# Reshaping an antibody interface against HxlR

Our target is the bacterial HTH-type transcriptional activator HxlR: MTAHLKQPGEPIAEDCPMRAAMSAIGGKWSLILLYWLDKAPRRFNELQRLVPDISHKVLTEVLRTLEDEALITRTVCGTNVEYAISPHGQSASPLIDAIHDWGQAHLARSMSAQR

We start from this antibody Fv: VH: QVQLQESGPGLVAPSQSLSITCTVSGFLADFVEFNWVRQPPGKGLEWLGMILTDVQTSYNSALKSRLSISKDNSKSQVFLKMNSLHTDDTARYYCARVKSSALGYWGQGTTVTVSS VL: DIVLTQSPASLSASVGETVTITCRASGNVPNKFAWYQQKQGKSPQLLVYYADKLADGVPSRFSGSGSGTQYSLKINSLQPDDFGSYYCQHNYRSLYTFGGGTKLEIK

Computed backbone of the complex, before any changes:
């Protein structure tokens, strides 16, 4: 979904900020990768081990998208490539933590219901 | 209400091993990062290590050869083991839960004295 | 490894004064920087996380600031309950480092 761009005479939709957020971080893997990169810089193979169900191709594509959104940086250090959360991506750290906390409570509710 | 409680041996002889258990309640331990921190009498806080999963651990580099952290999520317990104790290991030992990338919840701590 | 240099090591102040405690990192760190209060005989309590965000229940007279290598905790209008020890701490690459601490005493 694309955020609404202001047209002459057209008011900005009340949900435009939500649409912008979803465009930047709303993909299946985007928040999961940001969670791990928010904890530490990571090489590609480390991210693959942390998220074993993502394909090599999809990981490459999602990392490129996150870099294009300026949420992560890609740095060449000698022969190694390292990904890290950017300063802009760090502004989303409270959101990432809030989503994780909400998910924890959600899982606890589901596990209590099964018992 | 989030609770953490440490239980340890109290007095231990030098060269022996220390085992401390942190029992937690009020949340699922499965998805939460825990840290161990100690404080020698009259001194500051010293980080020992962290555990998120059995394969995602990190340790204070000066103590790494003597430390092991593990957890049993089904029992809501986190464990600290330290080998080859010295009298300098006398301290109050805390477990803490990470929230918002900081140590948001702390146990009361348990005092361990290493003395012959 | 990043080293945190916390200053001053001790500080005497009167109720109602404003004090500032500083913490310098030996290299740039992400804004995963925290401050803790420890009263005599008690466990540490989180005051500030993400360098400038107050933990739940912390009075607004506390404030954190800083980025990169320089971080500060400011306490406005000291109350009797504020005396104790304060520690800075960073979290980077799954490593946690505490500053040496500041003991804040009544003058």
């Amino acid at each position: 979904m694309t955020a609404h761009l202001k047209q002459p005479g057209e008011p900005i939709a009340e949900d435009c900020p939500m649409r912008a957020a979803m465009s930047a971080i709303g993909g299946k893997w985007s928040l999961i990768l940001l969670y791990w990169l928010d904890k530490a810089p990571r090489r590609f193979n480390e991210l693959q081990r942390l998220v074993p169900d993502i394909s090599h191709k999809v990981l490459t594509e999602v990392l490129r998208t996150l870099e294009d959104e300026a949420l992560i940086t890609r740095t060449v250090c000698g022969t190694n490539v390292e990904y890290a959360i950017s300063p802009h991506g760090q502004s989303a750290s409270p959101l990432i933590d809030a989503i994780h906390d909400w998910g924890q409570a959600h899982l606890a509710r589901s596990m209590s219901a099964q018992r | 209400q989030v609770q953490l409680q440490e239980s340890g041996p109290g007095l231990v002889a030098p060269s022996q091993s220390l085992s401390i258990t942190c029992t937690v309640s009020g949340f699922l331990a499965d998805f939460v990062e825990f840290n161990w921190v100690r404080q020698p009498p009259g001194k500051g806080l010293e980080w020992l290590g962290m555990i998120l999963t059995d394969v995602q651990t990190s340790y204070n580099s000066a103590l790494k050869s003597r430390l092991s952290i593990s957890k049993d999520n089904s029992k809501s317990q986190v464990f600290l083991k330290m080998n080859s104790l010295h009298t300098d290991d006398t301290a109050r030992y805390y477990c803490a839960r990470v929230k918002s990338s900081a140590l948001g919840y702390w146990g009361q701590g348990t005092t361990v004295t290493v003395s012959s | 490894d990043i080293v945190l240099t916390q200053s001053p090591a001790s500080l005497s102040a009167s109720v109602g004064e404003t004090v500032t405690i500083t913490c310098r990192a030996s290299g740039n760190v992400p804004n995963k920087f925290a401050w803790y209060q420890q009263k005599q005989g008690k466990s540490p309590q989180l005051l500030v996380y993400y360098a400038d965000k107050l933990a739940d229940g912390v009075p607004s007279r506390f404030s954190g600031s800083g980025s990169g290598t320089q971080y500060s905790l400011k306490i406005n209008s000291l109350q009797p309950d504020d005396f104790g020890s304060y520690y800075c701490q960073h979290n980077y690459r799954s490593l946690y480092t505490f500053g040496g601490g500041t003991k804040l005493e009544i003058k």

I mark heavy-chain residues HC and light-chain residues LC, numbered sequentially along each chain; unmarked residues are the target's. Every structure and outcome here is a computed prediction, with no measured affinity behind it.

Look first at the site. Around target residues 36–41, HC E33 forms a salt bridge with K39 and LC K32 with D38, while other binder residues rest against W36, A40 and P41. Along the helical stretch from S93 to M111, LC Y50 hydrogen-bonds to D97, HC K99 pairs with D101, and HC F31 and HC L28 cover L107. Each step modifies the best design so far, which I call the reference.

## Step 1: HC E33D, HC D54E and HC K99R

All three substitutions preserve charge. HC E33 pairs with K39, HC K99 pairs with D101, and HC D54 has no steady partner.

On its own, this variant is predicted to bind about as tightly as the reference, which we keep. Both salt bridges survive and HC E54 finds no lasting contact, so the same charge pairs probably do the same work.

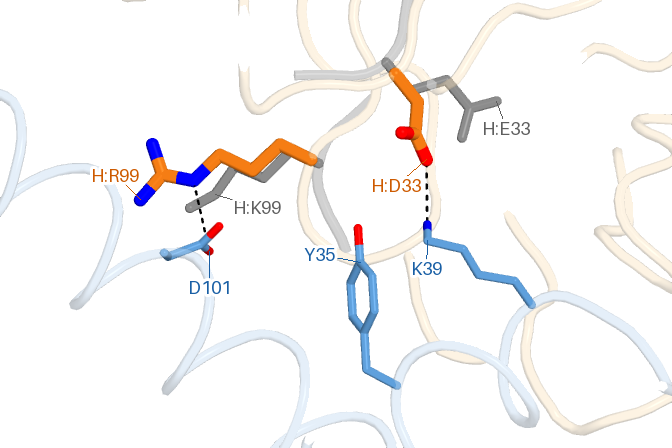
HC E33D and HC K99R appear with Y35, K39 and D101, old side chains in gray, new ones in orange and target residues in blue. Here and below, any dashes link polar atoms that lie close in one sampled model; the text counts only contacts that most of the models share.

## Step 2: HC F31H, HC S100G and LC Y50A

HC F31 lies against Q104 and L107, and HC S100 grazes D97. LC Y50 covers S93 and P94, hydrogen-bonding to D97 and the S93 backbone.

In silico, these substitutions should lower affinity, so the reference stands. LC A50 holds no steady contact, and LC K32 loses its hydrogen bond to the D38 backbone. HC H31 trades packing for a backbone hydrogen bond to H100, while HC G100 makes only glancing contacts. Neighboring residues gain contacts with Q104, apparently too little to replace the lost aromatic packing.

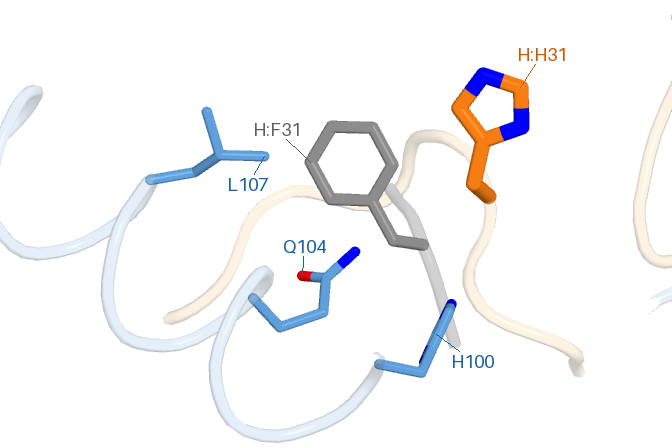
HC F31H is shown with H100, Q104 and L107.

## Step 3: HC V32L and LC Y50K

HC V32 only brushes Q104, whereas LC Y50 engages S93, P94 and D97.

Once these substitutions are made, the binder is expected to grip far more loosely, and we discard them. No reliable bound arrangement emerges, so I have no new contacts to describe. Lysine might seem a natural partner for D97, but it lacks a flat ring to lay against P94. That is a plausible cost, though HC V32L may contribute.

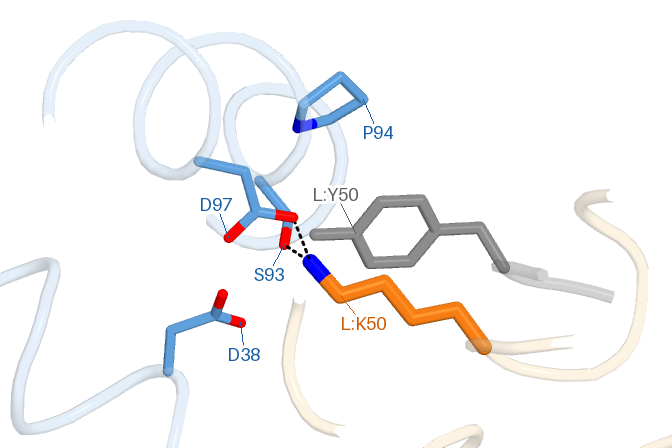
LC Y50K is shown with D38, S93, P94 and D97.

## Step 4: HC F31L, HC V32I and HC E33A

These are neighbors in CDR-H1. HC F31 covers Q104 and L107, HC V32 skims Q104, and HC E33 pairs with K39.

Predicted binding after this change is sharply reduced, and the reference stays. The binder cannot be placed with confidence. Alanine cannot form the salt bridge to K39, which makes it a suspect, but its effect is not isolated.

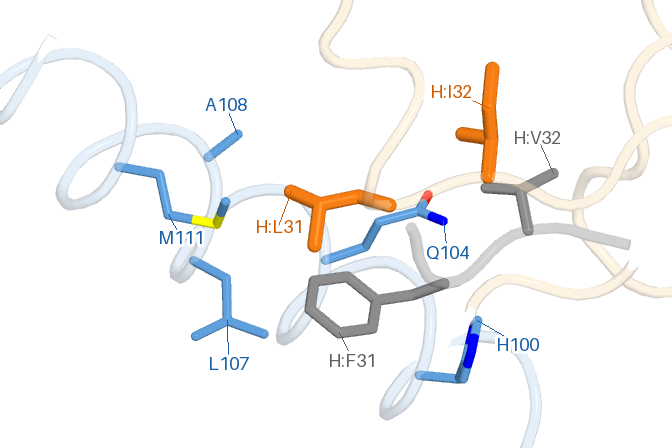
HC F31L and HC V32I are shown with H100, Q104, L107, A108 and M111.

## Step 5: HC S100M, LC P30F and LC Y92V

HC S100 in CDR-H3 hardly reaches D97, and LC P30 in CDR-L1 hardly reaches Q90. In CDR-L3, LC Y92 rests on P41.

Should the binder carry these substitutions, its predicted affinity will rise, so this becomes our reference. HC M100 now lies against D97 and A98, and LC F30 against P87 and Q90. Meanwhile, LC V92 gives up P41 and merely grazes Q90, and LC K32 loses its hydrogen bond to the D38 backbone. My reading is that filling two loose spots with larger nonpolar side chains outweighs those losses.

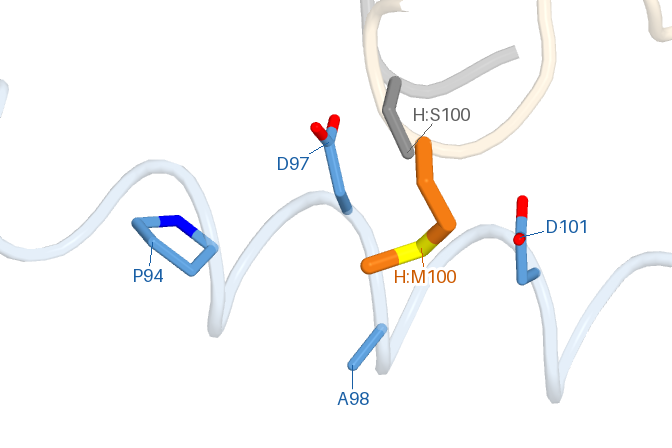
HC S100M is shown with P94, D97, A98 and D101.

## Step 6: HC D30L, HC E33T and HC K99L

In this reference, HC E33 both leans on K39 and pairs with its charge. HC D30 lightly touches R115, and HC K99 now only brushes D101.

The computed effect on binding is strongly unfavorable, so nothing carries forward. There is no dependable complex to inspect. Removing three charges may spoil the match to this charged surface, and, as in step 4, K39 is denied its acidic partner.

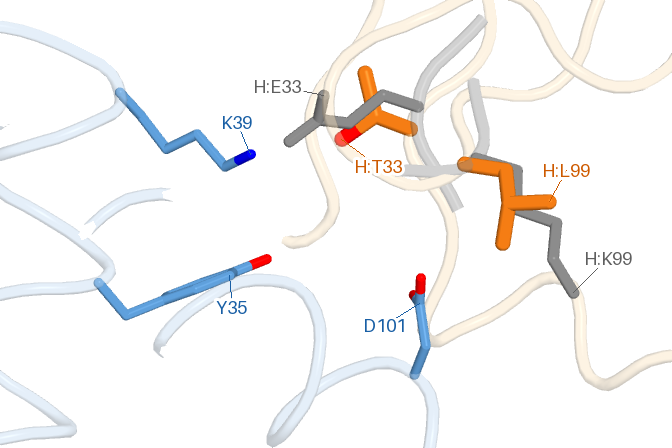
HC E33T and HC K99L are shown with Y35, K39 and D101.

## Step 7: HC E33D, HC T53N and HC S101K

HC E33 holds K39, HC T53 in CDR-H2 skims Y35 and W36, and HC S101 hydrogen-bonds to D97.

Taken as a whole, the modelled variant may well bind more tightly, and it becomes the reference. HC D33 keeps the K39 salt bridge. HC N53 hydrogen-bonds to Y35 and K39 and sits against W36, while HC K101 bridges to both D38 and D97. Elsewhere, LC K32 gains a hydrogen bond to Q90 and HC L28 eases away from M111.

Why might this help? An amide can both donate and accept hydrogen bonds, and a long lysine can reach two acids from different parts of the target. These look the likelier contributors, though neither is tested alone.

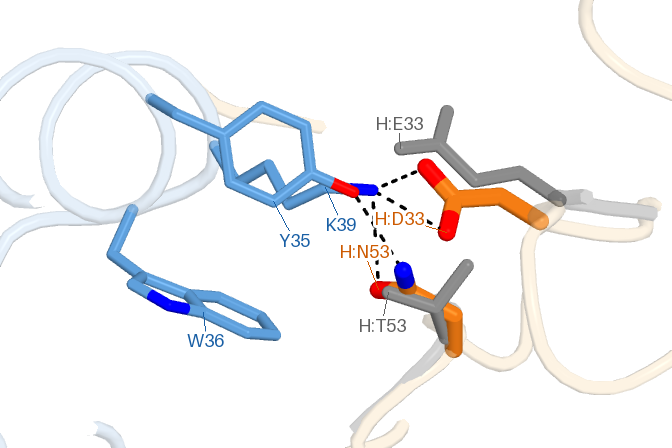
HC T53N and HC E33D are shown with Y35, W36 and K39.

## Step 8: HC L28S and HC L52N

Here two leucines become polar. HC L28 just reaches M111, and HC L52 just reaches K39 and R42.

In silico, the pair should lower affinity greatly, and we keep the reference. No trustworthy binding geometry results, and the faint original contacts don't explain so large a drop.

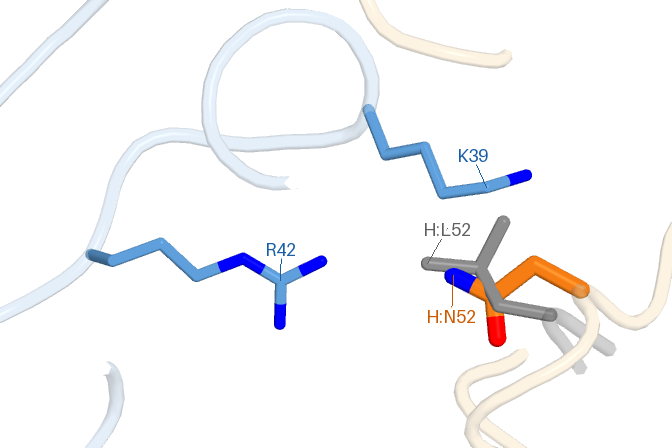
HC L52N is shown with K39 and R42.

## Step 9: HC F31M, HC L52D and LC R93G

HC F31 rests on Q104 and L107. HC L52 grazes K39 and R42, and LC R93 skirts K39, P41, A84 and I85.

With these substitutions made, the binder is expected to grip about as tightly as the reference, which stays. HC M31 preserves the packing, suggesting that an aromatic ring is dispensable there. HC D52 and LC G93 make only light contact. HC L28 regains M111, and HC D54 switches its salt bridge from R42 to R49, escaping the like charge of E46. So HC position 52 can do without leucine here, which casts some suspicion on HC L28S in step 8.

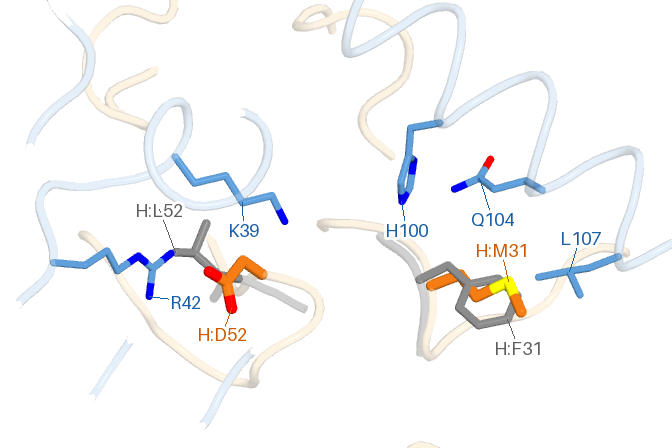
HC F31M and HC L52D are shown with K39, R42, H100, Q104 and L107.

## Step 10: HC F31W, LC Y50M and LC R93F

HC F31 covers Q104 and L107, LC Y50 covers S93 and P94 while bonding to D97, and LC R93 lies loosely near P41.

Binding afterward is, by prediction, greatly reduced, so we set this variant aside. Its placement on the target is uncertain. Methionine lacks the tyrosine's ring and hydroxyl, and the two new aromatic groups may also fit poorly.

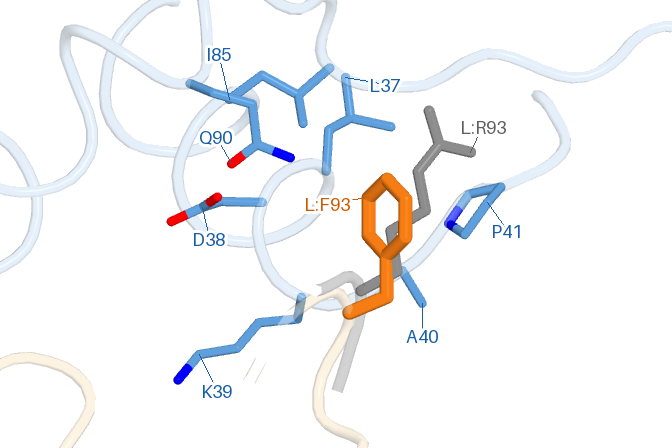
LC R93F is shown with L37 through P41, I85 and Q90.

## Step 11: HC R97F and HC K99G

Both positions belong to CDR-H3, where HC R97 brushes Q104 and HC K99 brushes D101.

If the binder carries this pair, its computed affinity falls steeply, and the reference remains. No convincing complex appears, and such slight contacts cannot account for that. Perhaps the loop changes shape, or needs positive charge opposite this acidic helix.

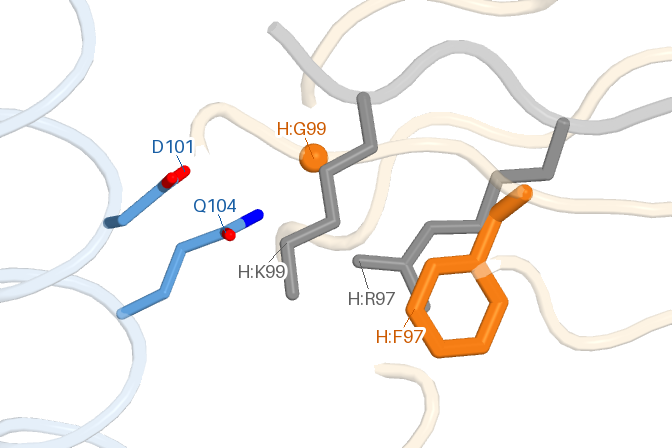
HC K99G and HC R97F are shown with D101 and Q104.

## Step 12: HC V32I, LC F30N and LC R93I

LC F30 sits against P87 and Q90. HC V32 is marginal at Q104, as is LC R93 around P41.

The predicted effect on binding is essentially null, and we retain the reference. HC I32 still only skims Q104. LC N30 keeps Q90 but loses P87, while LC I93 settles onto P41 and LC K32 onto Q90. The packing gained may offset the packing lost.

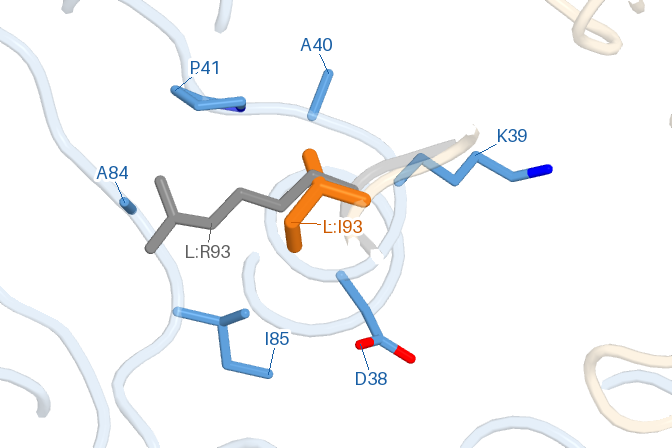
LC R93I is shown with D38 through P41, A84 and I85.

## Step 13: HC Q56R and HC K99R

HC Q56 in CDR-H2 now hydrogen-bonds to R42, and HC K99 scarcely reaches D101.

As modelled, this variant may well bind more tightly than the reference, and it takes over that role. HC R56 lies along A40, hydrogen-bonds to the P41 backbone and forms a salt bridge with E46, apparently outweighing the nearby positive charge of R42. HC R99 restores the D101 salt bridge, and HC M100 gains packing there too.

Recall that HC K99R came with no predicted gain in step 1, when lysine already made that bridge. Arginine's reach may matter more now, although we cannot divide the credit.

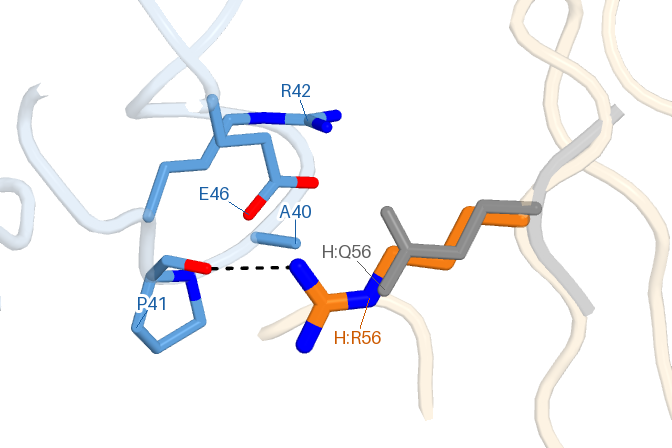
HC Q56R is shown with A40, P41, R42 and E46.

## Step 14: HC F31Y and LC Y96R

HC F31 still rests on Q104 and L107, while LC Y96 has no stable target contact.

In silico, these substitutions should leave affinity about the same, so the reference holds. HC Y31 only grazes Y35, H100, Q104 and L107, and LC R96 finds no steady partner. Somewhat looser packing at HC position 31 seems tolerable.

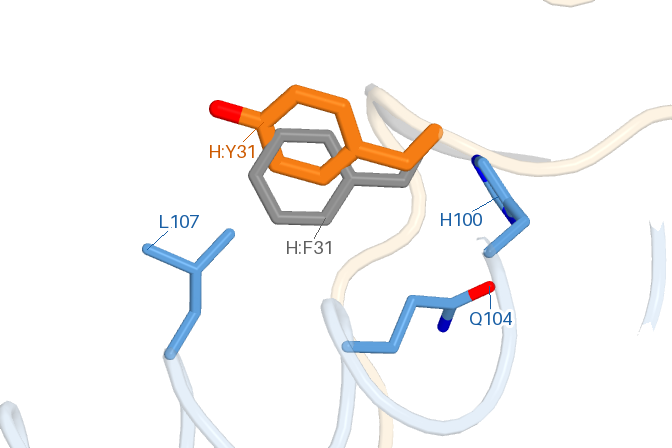
HC F31Y is shown with H100, Q104 and L107.

## Step 15: HC M100A and LC Y50L

HC M100 lies across D97 and D101. LC Y50 presses against S93, P94 and D97, and hydrogen-bonds to D97.

Once both are replaced, the binder is predicted to grip far more loosely, and we keep the reference. No bound structure can be assigned confidently. Shortening methionine and removing tyrosine's ring and hydroxyl probably strips support from the same patch of helix.

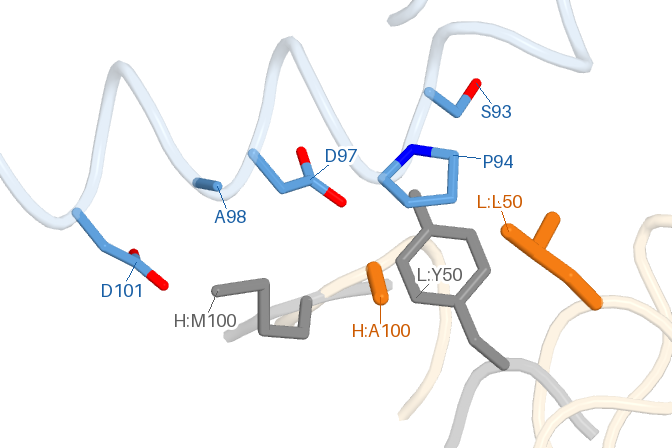
LC Y50L and HC M100A are shown with S93, P94, D97, A98 and D101.

## What HxlR asks of a binder

The best design overall comes from step 13: VH: QVQLQESGPGLVAPSQSLSITCTVSGFLADFVDFNWVRQPPGKGLEWLGMILNDVRTSYNSALKSRLSISKDNSKSQVFLKMNSLHTDDTARYYCARVRMKALGYWGQGTTVTVSS VL: DIVLTQSPASLSASVGETVTITCRASGNVFNKFAWYQQKQGKSPQLLVYYADKLADGVPSRFSGSGSGTQYSLKINSLQPDDFGSYYCQHNVRSLYTFGGGTKLEIK

It carries HC E33D, HC T53N, HC Q56R, HC K99R, HC S100M, HC S101K, LC P30F and LC Y92V. Its predicted binding is far better than at the start, with moderate confidence in the interface.

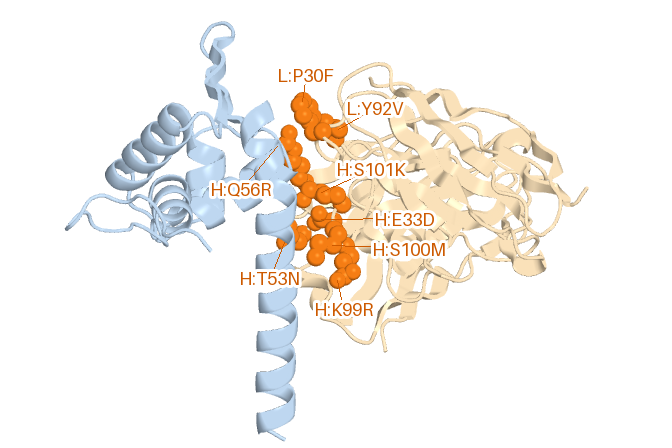
The whole final complex is shown with the target in pale blue, the binder in pale orange and side chains that differ from the start as orange spheres.

The predictions favor matching charges locally: an acid at HC 33 for K39, and long basic side chains at HC 56 for E46, HC 99 for D101, and HC 101 for D38 and D97. LC K32 also pairs with D38, and HC D54 with R42. They favor an amide at HC 53 beside Y35 and W36, tyrosine at LC 50, and sizable nonpolar groups at HC 28, HC 31, HC 100 and LC 30. There is some latitude, with methionine or tyrosine tolerated at HC 31 and asparagine at LC 30.

Because the substitutions come in groups, the warnings are inferences. Still, the predictions argue against replacing LC Y50, removing the charge at HC 33 or HC 99, or making HC L28 and HC L52 polar together.